User: The site on the pyocin activator protein PrtN is largely a helix and loop rich in alanine, threonine and other aliphatic side chains, with a histidine and an aspartate nearby. How does an antibody grip a surface with so few large handles?

The target sequence is: MPRPARPASPAPDTPPSTTVTALLAQHGAAVVPLEAVRESLFAHLSRDVFKRRLLAGDFPLPVLRADDSQKAALGVHIDDLAAFIDARRAEAQKELAQIMR

The starting antibody Fv is: VH: EVQLQESGAELVRPGTSVKMSCKAAGYTFTDYLLGWVKQRPGHGLEWIGDIFPGYNIKNYNEKFKGKATLTADTSSSTAYMQLSSLTSEDSALYYCARLPYHSADKSAYWGQGTLVTVSA VL: DIVMTQSPASLSASVGETVTITCRASENVDDYLTWYQQKQGKSPQLLVYNADNLAEGVPSRFSGSGSGTQFSLKINSLQPEDFGSYYCQHSYRFPVTFGTGTKLEIK

The two are predicted to dock like this:
Amino acid sequence: MPRPARPASPAPDTPPSTTVTALLAQHGAAVVPLEAVRESLFAHLSRDVFKRRLLAGDFPLPVLRADDSQKAALGVHIDDLAAFIDARRAEAQKELAQIMR
Amino acid sequence: EVQLQESGAELVRPGTSVKMSCKAAGYTFTDYLLGWVKQRPGHGLEWIGDIFPGYNIKNYNEKFKGKATLTADTSSSTAYMQLSSLTSEDSALYYCARLPYHSADKSAYWGQGTLVTVSA
Amino acid sequence: DIVMTQSPASLSASVGETVTITCRASENVDDYLTWYQQKQGKSPQLLVYNADNLAEGVPSRFSGSGSGTQFSLKINSLQPEDFGSYYCQHSYRFPVTFGTGTKLEIK
């Protein structure tokens, strides 16, 4: 059985990021269902709006299918969620630094 | 080097509680999940739950909800497990362990185990 | 819960033989499969992570394989220090569960 698609893993010697570990602790699984992602990070969007924008590529979050069948369960890998959160944190830190100048 | 040092053996009576400890050294305590595992002869290994001390997030195996309570003290890098309402089924060796939960985890670390004996 | 079933439950083998231990998951766990060795009176020690990667310091006579629901641990040319118990474990989702165990004894 082929492995599901996901982003390139970090080098084997790299410890998991704190964000990845927190997401695993929070969700209890390597792949998080779309509604759980929405509730956690996109609660301001309705289910339909979130799904439409996510599948349209409006967010840098790859969507995983459980298999190649028609409408398989959809989710997001915690590695991709962590990268998204960390990127948003980095932008917020830049903005804060400019304000405090 | 990573070390997990558990508290000593316990001989306790049914209906009481016991609290054991796991002191972590050699890594950043708040950055990793720390799990607890039960081992009895003939029953193999059972995951009780884990704690993520950095965010104080706890996960329990449903089988152990109400039995086990996990806490951590980040200032001393020490995790605790309390077992309540003890019965003979709770007599076991209890490990704390930093398990390989994530695909980038190349390592696992286990304490030496805390032996709990529940005897009337 | 994902049930992890190992076979055989026990086996006897001679030094120099090659043995294979299997682990079956009741549901897909991708490659989130770990193998441990536990010697009598000791804590478990990591052998294989991510189904087929040897942990640091593990001799190359050990190899892991499989993905999804079927996994194997192979030990080529058994040495005296290889006898003990072996466990698989998944970490695909909570609860984490361990295999039923395989005891490997000297014949």

Reply: In general, by fitting closely around small side chains and pairing with exposed polar groups. Nothing here has been assayed: the structures and all effects on binding are a model's predictions. Numbering runs sequentially along each chain, not by an antibody scheme. Each round is compared with the parent, the best design so far.

User: Round 1 is VL p.Arg93Leu, in CDR-L3, where the arginine rests against target Ala29. What happens?

Reply: Predicted binding is about the same, and the parent stays. Leucine also lies against Ala29, and VL Tyr92 gains packing with target Ala30. This contact probably needs only the hydrocarbon part of arginine.

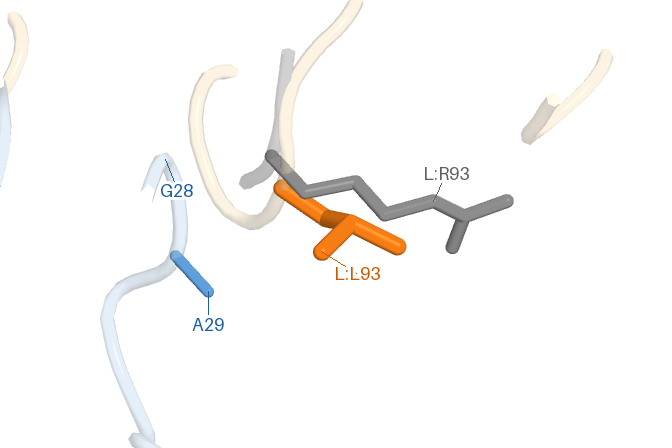
VL p.Arg93Leu beside target Gly28 and Ala29, with the old side chain gray, the new one orange and target residues blue. Dashes in these pictures mark polar contacts in a single prediction; the text goes by what most predictions agree on, which may be fewer bonds.

User: Round 2 pairs VH p.Tyr32Phe with VL p.Phe94Ile. The tyrosine grazes target Pro15, Pro16 and Thr21, while the phenylalanine covers target Gly28 and shares a backbone hydrogen bond with it.

Reply: The pair makes a poorer predicted binder, with no reliable placement on the target. Isoleucine may cover a glycine less well than a flat ring does, but either mutation could be responsible.

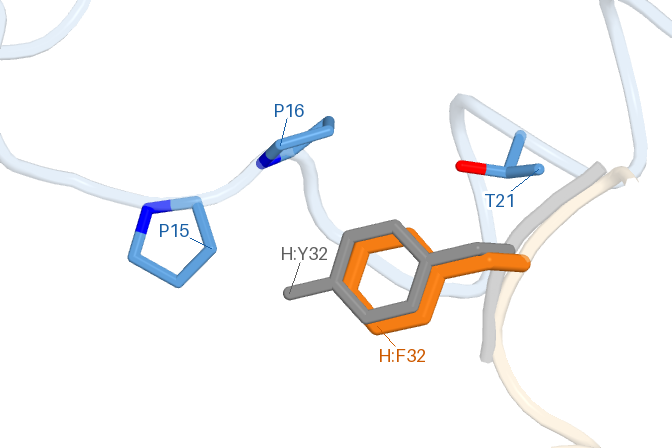
VH p.Tyr32Phe, laid onto the parent's pose, with target Pro15, Pro16 and Thr21.

User: What about VL p.Tyr92Asn in round 3? The tyrosine's backbone hydrogen-bonds to that of target Ala30.

Reply: It is a poorer predicted binder, and its pose is uncertain. Asparagine offers the same backbone groups, so that bond does not explain the loss. A small polar side chain may support the loop less well.

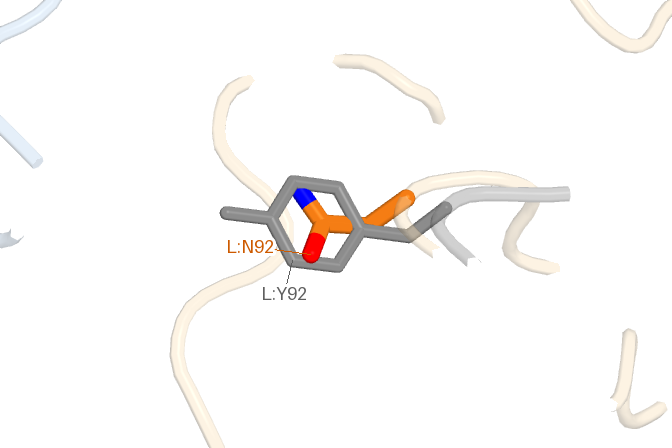
VL p.Tyr92Asn, with no target residue near enough to draw.

User: Round 4 is VH p.Leu33Tyr. This CDR-H1 leucine sits against Leu24 and Ala25 of the target helix.

Reply: The result is a much poorer predicted binder that cannot be placed with confidence. The space against the helix probably fits leucine but not a longer, rigid ring.

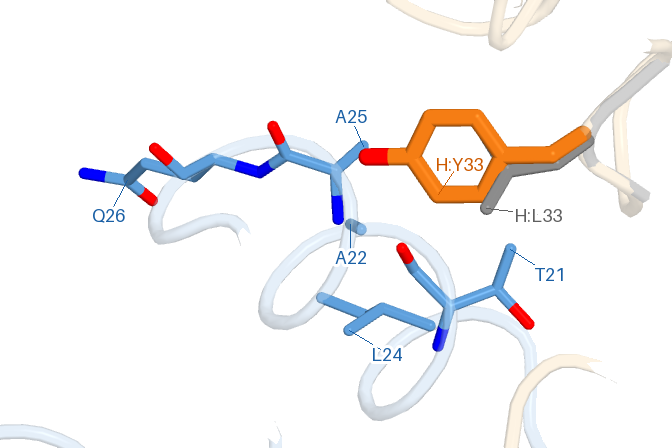
VH p.Leu33Tyr, overlaid on the parent's pose, near target Thr21, Leu24 and Ala25.

User: Round 5 tries VL p.Tyr92Ile, again at the backbone link to target Ala30. How does it fare?

Reply: It is a comparable predicted binder, so the parent is kept. The backbone hydrogen bond survives, which suggests that a nonpolar side chain can serve here without being aromatic.

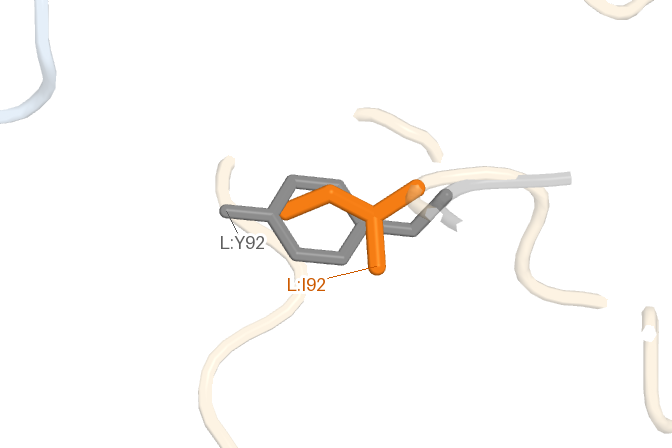
VL p.Tyr92Ile, with no target residue close enough to show.

User: Round 6 combines VH p.Phe52Leu and VL p.Asp52Phe. The CDR-H2 phenylalanine spans target Thr21, Ala22 and Ala25; the CDR-L2 aspartate has no lasting target contact.

Reply: Together they give a far poorer predicted binder, without a dependable pose. Losing a broad ring over small helix residues is a plausible cause, although the VL mutation may contribute.

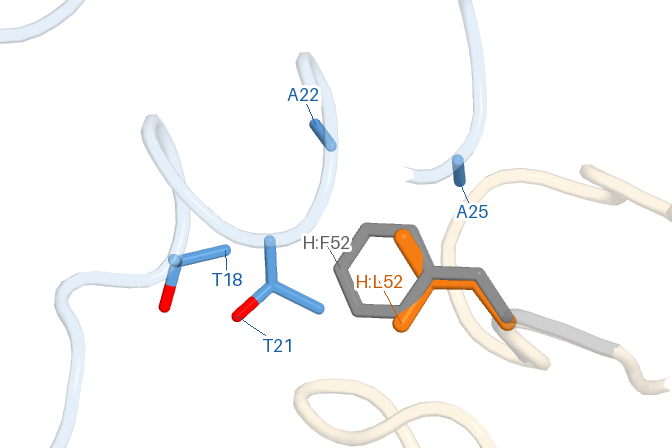
VH p.Phe52Leu, set on the parent's pose, with target Thr18, Thr21, Ala22 and Ala25.

User: In round 7 come VH p.Asp31His and VH p.Asn59Leu. The aspartate only brushes target Thr18 and Thr21, and the asparagine hydrogen-bonds to the backbone of target Ala25.

Reply: This variant is a poorer predicted binder, and its contacts are unresolved. Leucine's side chain cannot make that hydrogen bond, which may matter, but the effects of the two mutations cannot be separated.

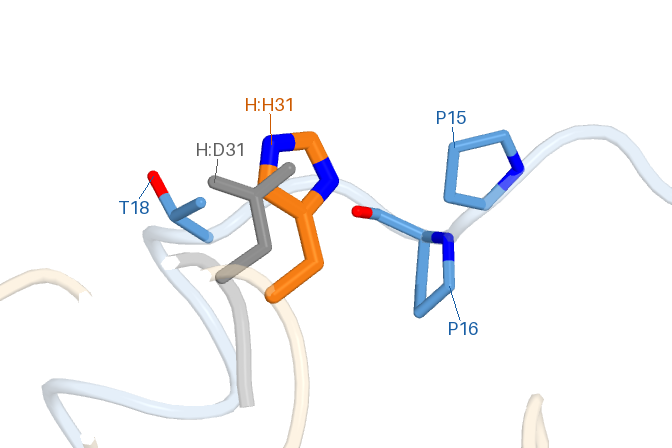
VH p.Asp31His near target Pro15, Pro16 and Thr18.

User: Round 8 joins VH p.Phe52Trp, at the ring over the helix, to VH p.His102Asn. The CDR-H3 histidine touches target Pro16, Val20 and Ile78 and hydrogen-bonds to Asp79.

Reply: A much poorer predicted binder results, with no trustworthy pose. Tryptophan might crowd the helix, asparagine might give up nonpolar contact, or both.

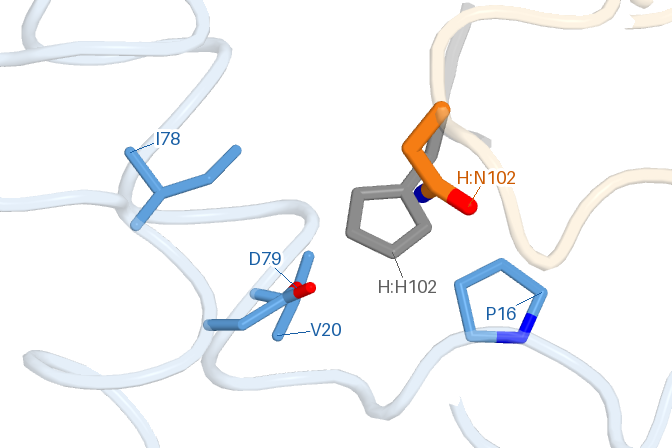
VH p.His102Asn, laid onto the parent's pose, among target Pro16, Val20, Ile78 and Asp79.

User: And VH p.Tyr101Gln in round 9? That CDR-H3 tyrosine leans on target Leu24.

Reply: The design becomes a far poorer predicted binder, and its placement is unclear. A flexible polar amide probably cannot shield the leucine from water as an aromatic face can.

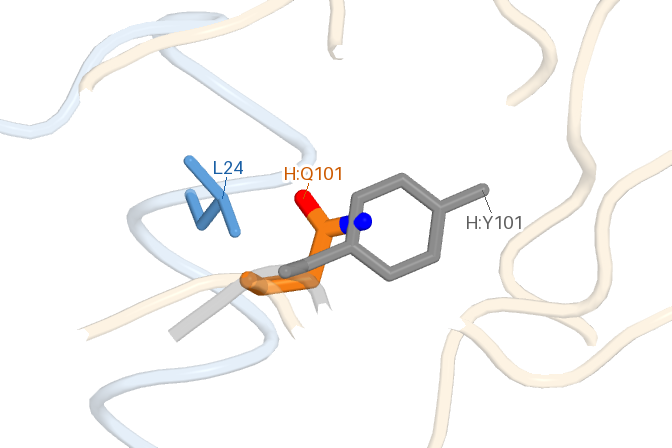
VH p.Tyr101Gln, overlaid on the parent's pose, beside target Leu24.

User: Round 10 is VL p.Tyr92Asp, putting a charge on the residue whose backbone pairs with target Ala30.

Reply: Aspartate yields a poorer predicted binder, with no settled pose. Taken with asparagine and isoleucine, it suggests that this position prefers nonpolar bulk, even though its hydrogen bond comes from the main chain.

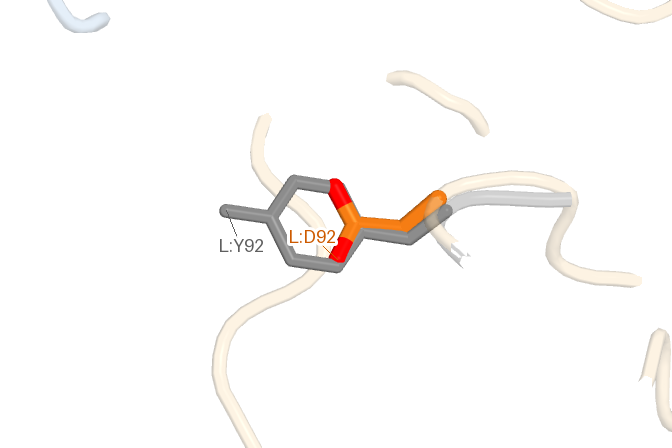
VL p.Tyr92Asp, set on the parent's pose, with no target residue near enough to draw.

User: Round 11, VH p.Tyr55Phe, removes the hydroxyl from a CDR-H2 ring that rests on target Ala22. What follows?

Reply: It is a much poorer predicted binder and cannot be positioned reliably. The contacts do not explain this, since phenylalanine keeps the ring and the hydroxyl has no evident partner on the target.

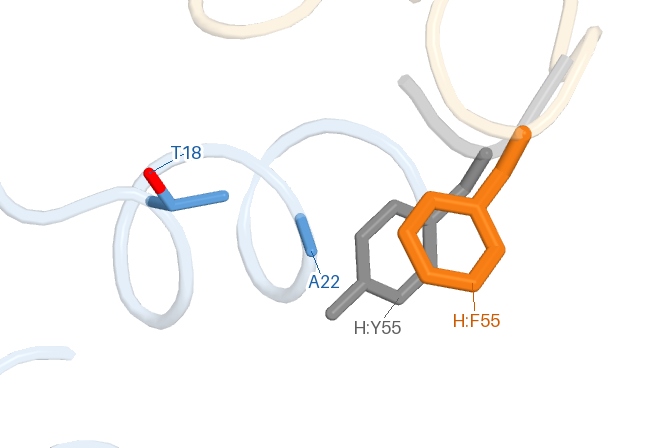
VH p.Tyr55Phe, laid onto the parent's pose, with target Thr18 and Ala22.

User: Round 12 is VH p.Ser103Arg. The CDR-H3 serine makes only glancing contact with target Arg6, Ser9 and Asp79.

Reply: This is a better predicted binder and becomes the parent. The arginine holds no consistent target contact, though VL Tyr92 now packs against target Ala30. That packing also appears in round 1 without benefit, so the contacts leave the gain unexplained.

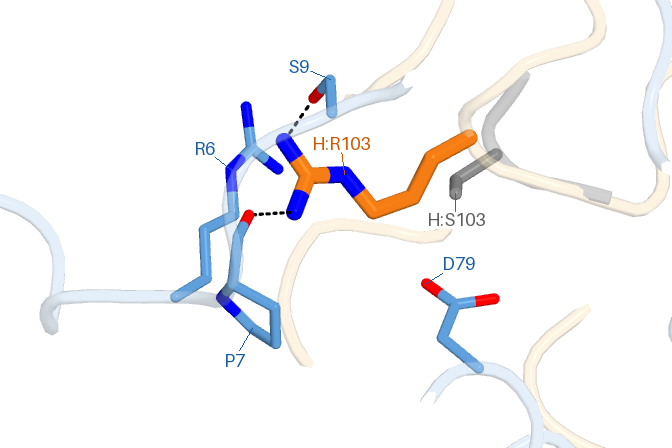
VH p.Ser103Arg with target Arg6, Pro7, Ser9 and Asp79.

User: Round 13 makes VL p.Tyr92Phe. In this parent, the tyrosine has its backbone bond to target Ala30 and lies against Ala30 and Val31.

Reply: Predicted binding is essentially unchanged, and tyrosine stays. Phenylalanine keeps those contacts, while VH Tyr32 gains packing with target Pro16. The hydroxyl at VL position 92 appears dispensable, in keeping with a preference for nonpolar bulk.

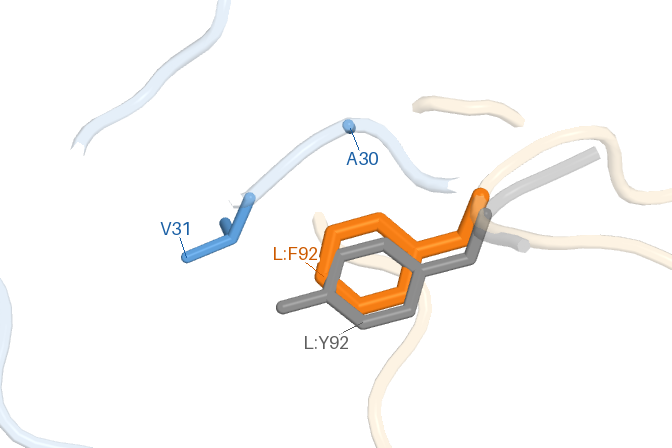
VL p.Tyr92Phe beside target Ala30 and Val31.

User: Round 14 brings VH p.Asp31Asn and VH p.Tyr55Lys. The aspartate skims target Thr18 and Thr21, and the tyrosine sits on target Ala22.

Reply: The combination is a better predicted binder, and both mutations carry forward. VH Asn31 settles against target Thr18, while VH Lys55 has no persistent target contact. A neutral amide may approach the helix more easily than a carboxylate, and position 55 may prefer a polar tip, which tyrosine and lysine have and phenylalanine lacks. Neither mutation can be credited alone.

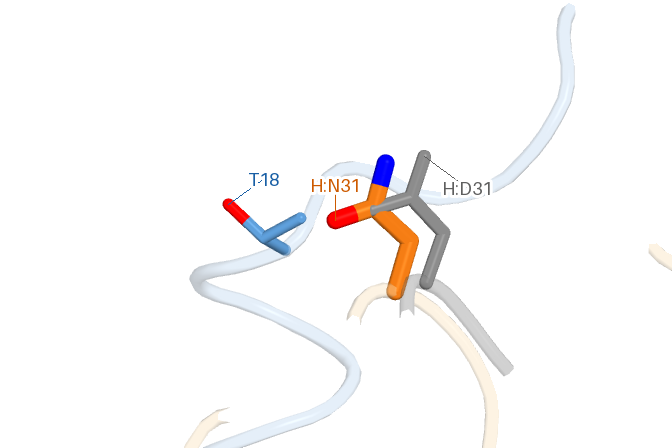
VH p.Asp31Asn next to target Thr18.

User: What does VH p.His102Thr do in round 15? The histidine now touches target Pro16 and Val20 and hydrogen-bonds to Asp79.

Reply: It gives a better predicted binder, which takes over as parent. The pose shifts: threonine nestles against target Val20 and Leu24, and VH Arg103 forms a salt bridge with target Asp79. VH Leu33 trades target Leu24 for Thr21, VL Tyr32 gains packing with target His77, and VH Ala104 loses target Pro16. The smaller side chain probably lets the loop reseat on the helix and leaves the aspartate free for arginine.

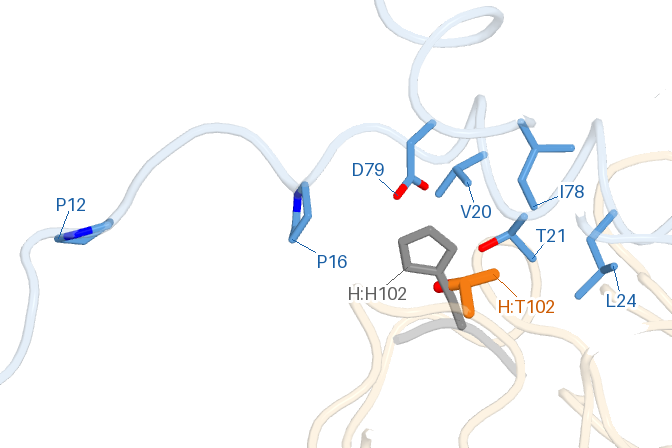
VH p.His102Thr among target Pro16, Val20, Thr21, Leu24 and Asp79.

User: Round 16 is VH p.Phe52Val, where the ring still spans target Thr21, Ala22 and Ala25.

Reply: Valine makes a far poorer predicted binder and is not kept. It only just reaches target Ala25, and the pose moves. VH Thr102 loses target Leu24 as VH Leu33 regains it, and VH Tyr32 and Ala104 pick up target Pro16. This single mutation suggests that the ring's reach across the helix matters, as rounds 6 and 8 could only hint.

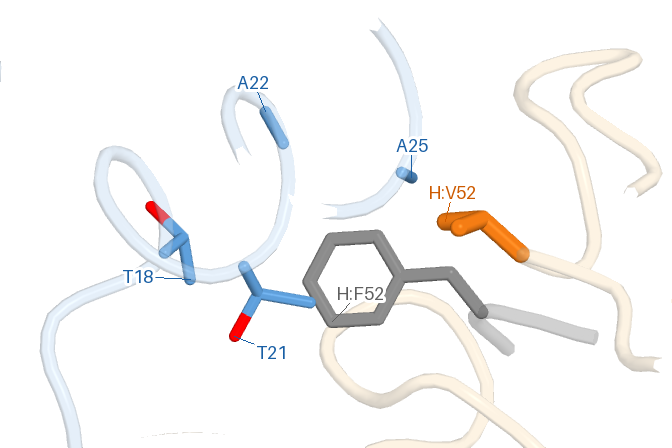
VH p.Phe52Val with target Thr18, Thr21, Ala22 and Ala25.

User: Which design is best overall?

Reply: The one from round 15, carrying VH p.Asp31Asn, p.Tyr55Lys, p.His102Thr and p.Ser103Arg with VL unchanged. It is a far better predicted binder than the start, and its interface is modelled with confidence.

Its sequence is: VH: EVQLQESGAELVRPGTSVKMSCKAAGYTFTNYLLGWVKQRPGHGLEWIGDIFPGKNIKNYNEKFKGKATLTADTSSSTAYMQLSSLTSEDSALYYCARLPYTRADKSAYWGQGTLVTVSA VL: DIVMTQSPASLSASVGETVTITCRASENVDDYLTWYQQKQGKSPQLLVYNADNLAEGVPSRFSGSGSGTQFSLKINSLQPEDFGSYYCQHSYRFPVTFGTGTKLEIK

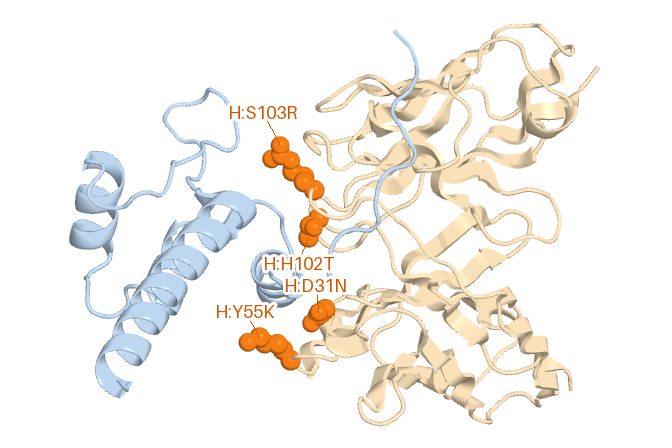
The whole final complex, with the target pale blue, the binder pale orange and side chains that differ from the start as orange spheres.

User: What does this target want from a binder?

Reply: The predictions favor a closely sized nonpolar cover for the helix: the VH Phe52 ring over target Thr21, Ala22 and Ala25, aliphatic VH Leu33 and Ile57 alongside, and aromatic VH Tyr101 on target Leu24. Compact VH Thr102 suits target Val20 and Leu24, with positive VH Arg103 beside it to meet target Asp79. Amides flank the patch, VH Asn31 at target Thr18 and VH Asn59 at the backbone of target Ala25, though neither is tested alone.

At the target loop, they favor backbone pairing from VL Tyr92 and Phe94 to target Ala30 and Gly28, with VL Tyr32 engaging target His77. VL position 92 accepts tyrosine, phenylalanine or isoleucine, and position 93 arginine or leucine.

They argue against shrinking VH Phe52, enlarging VH Leu33 to tyrosine, replacing VH Tyr101 with glutamine, placing phenylalanine at VH position 55, or putting a small polar or acidic side chain at VL position 92.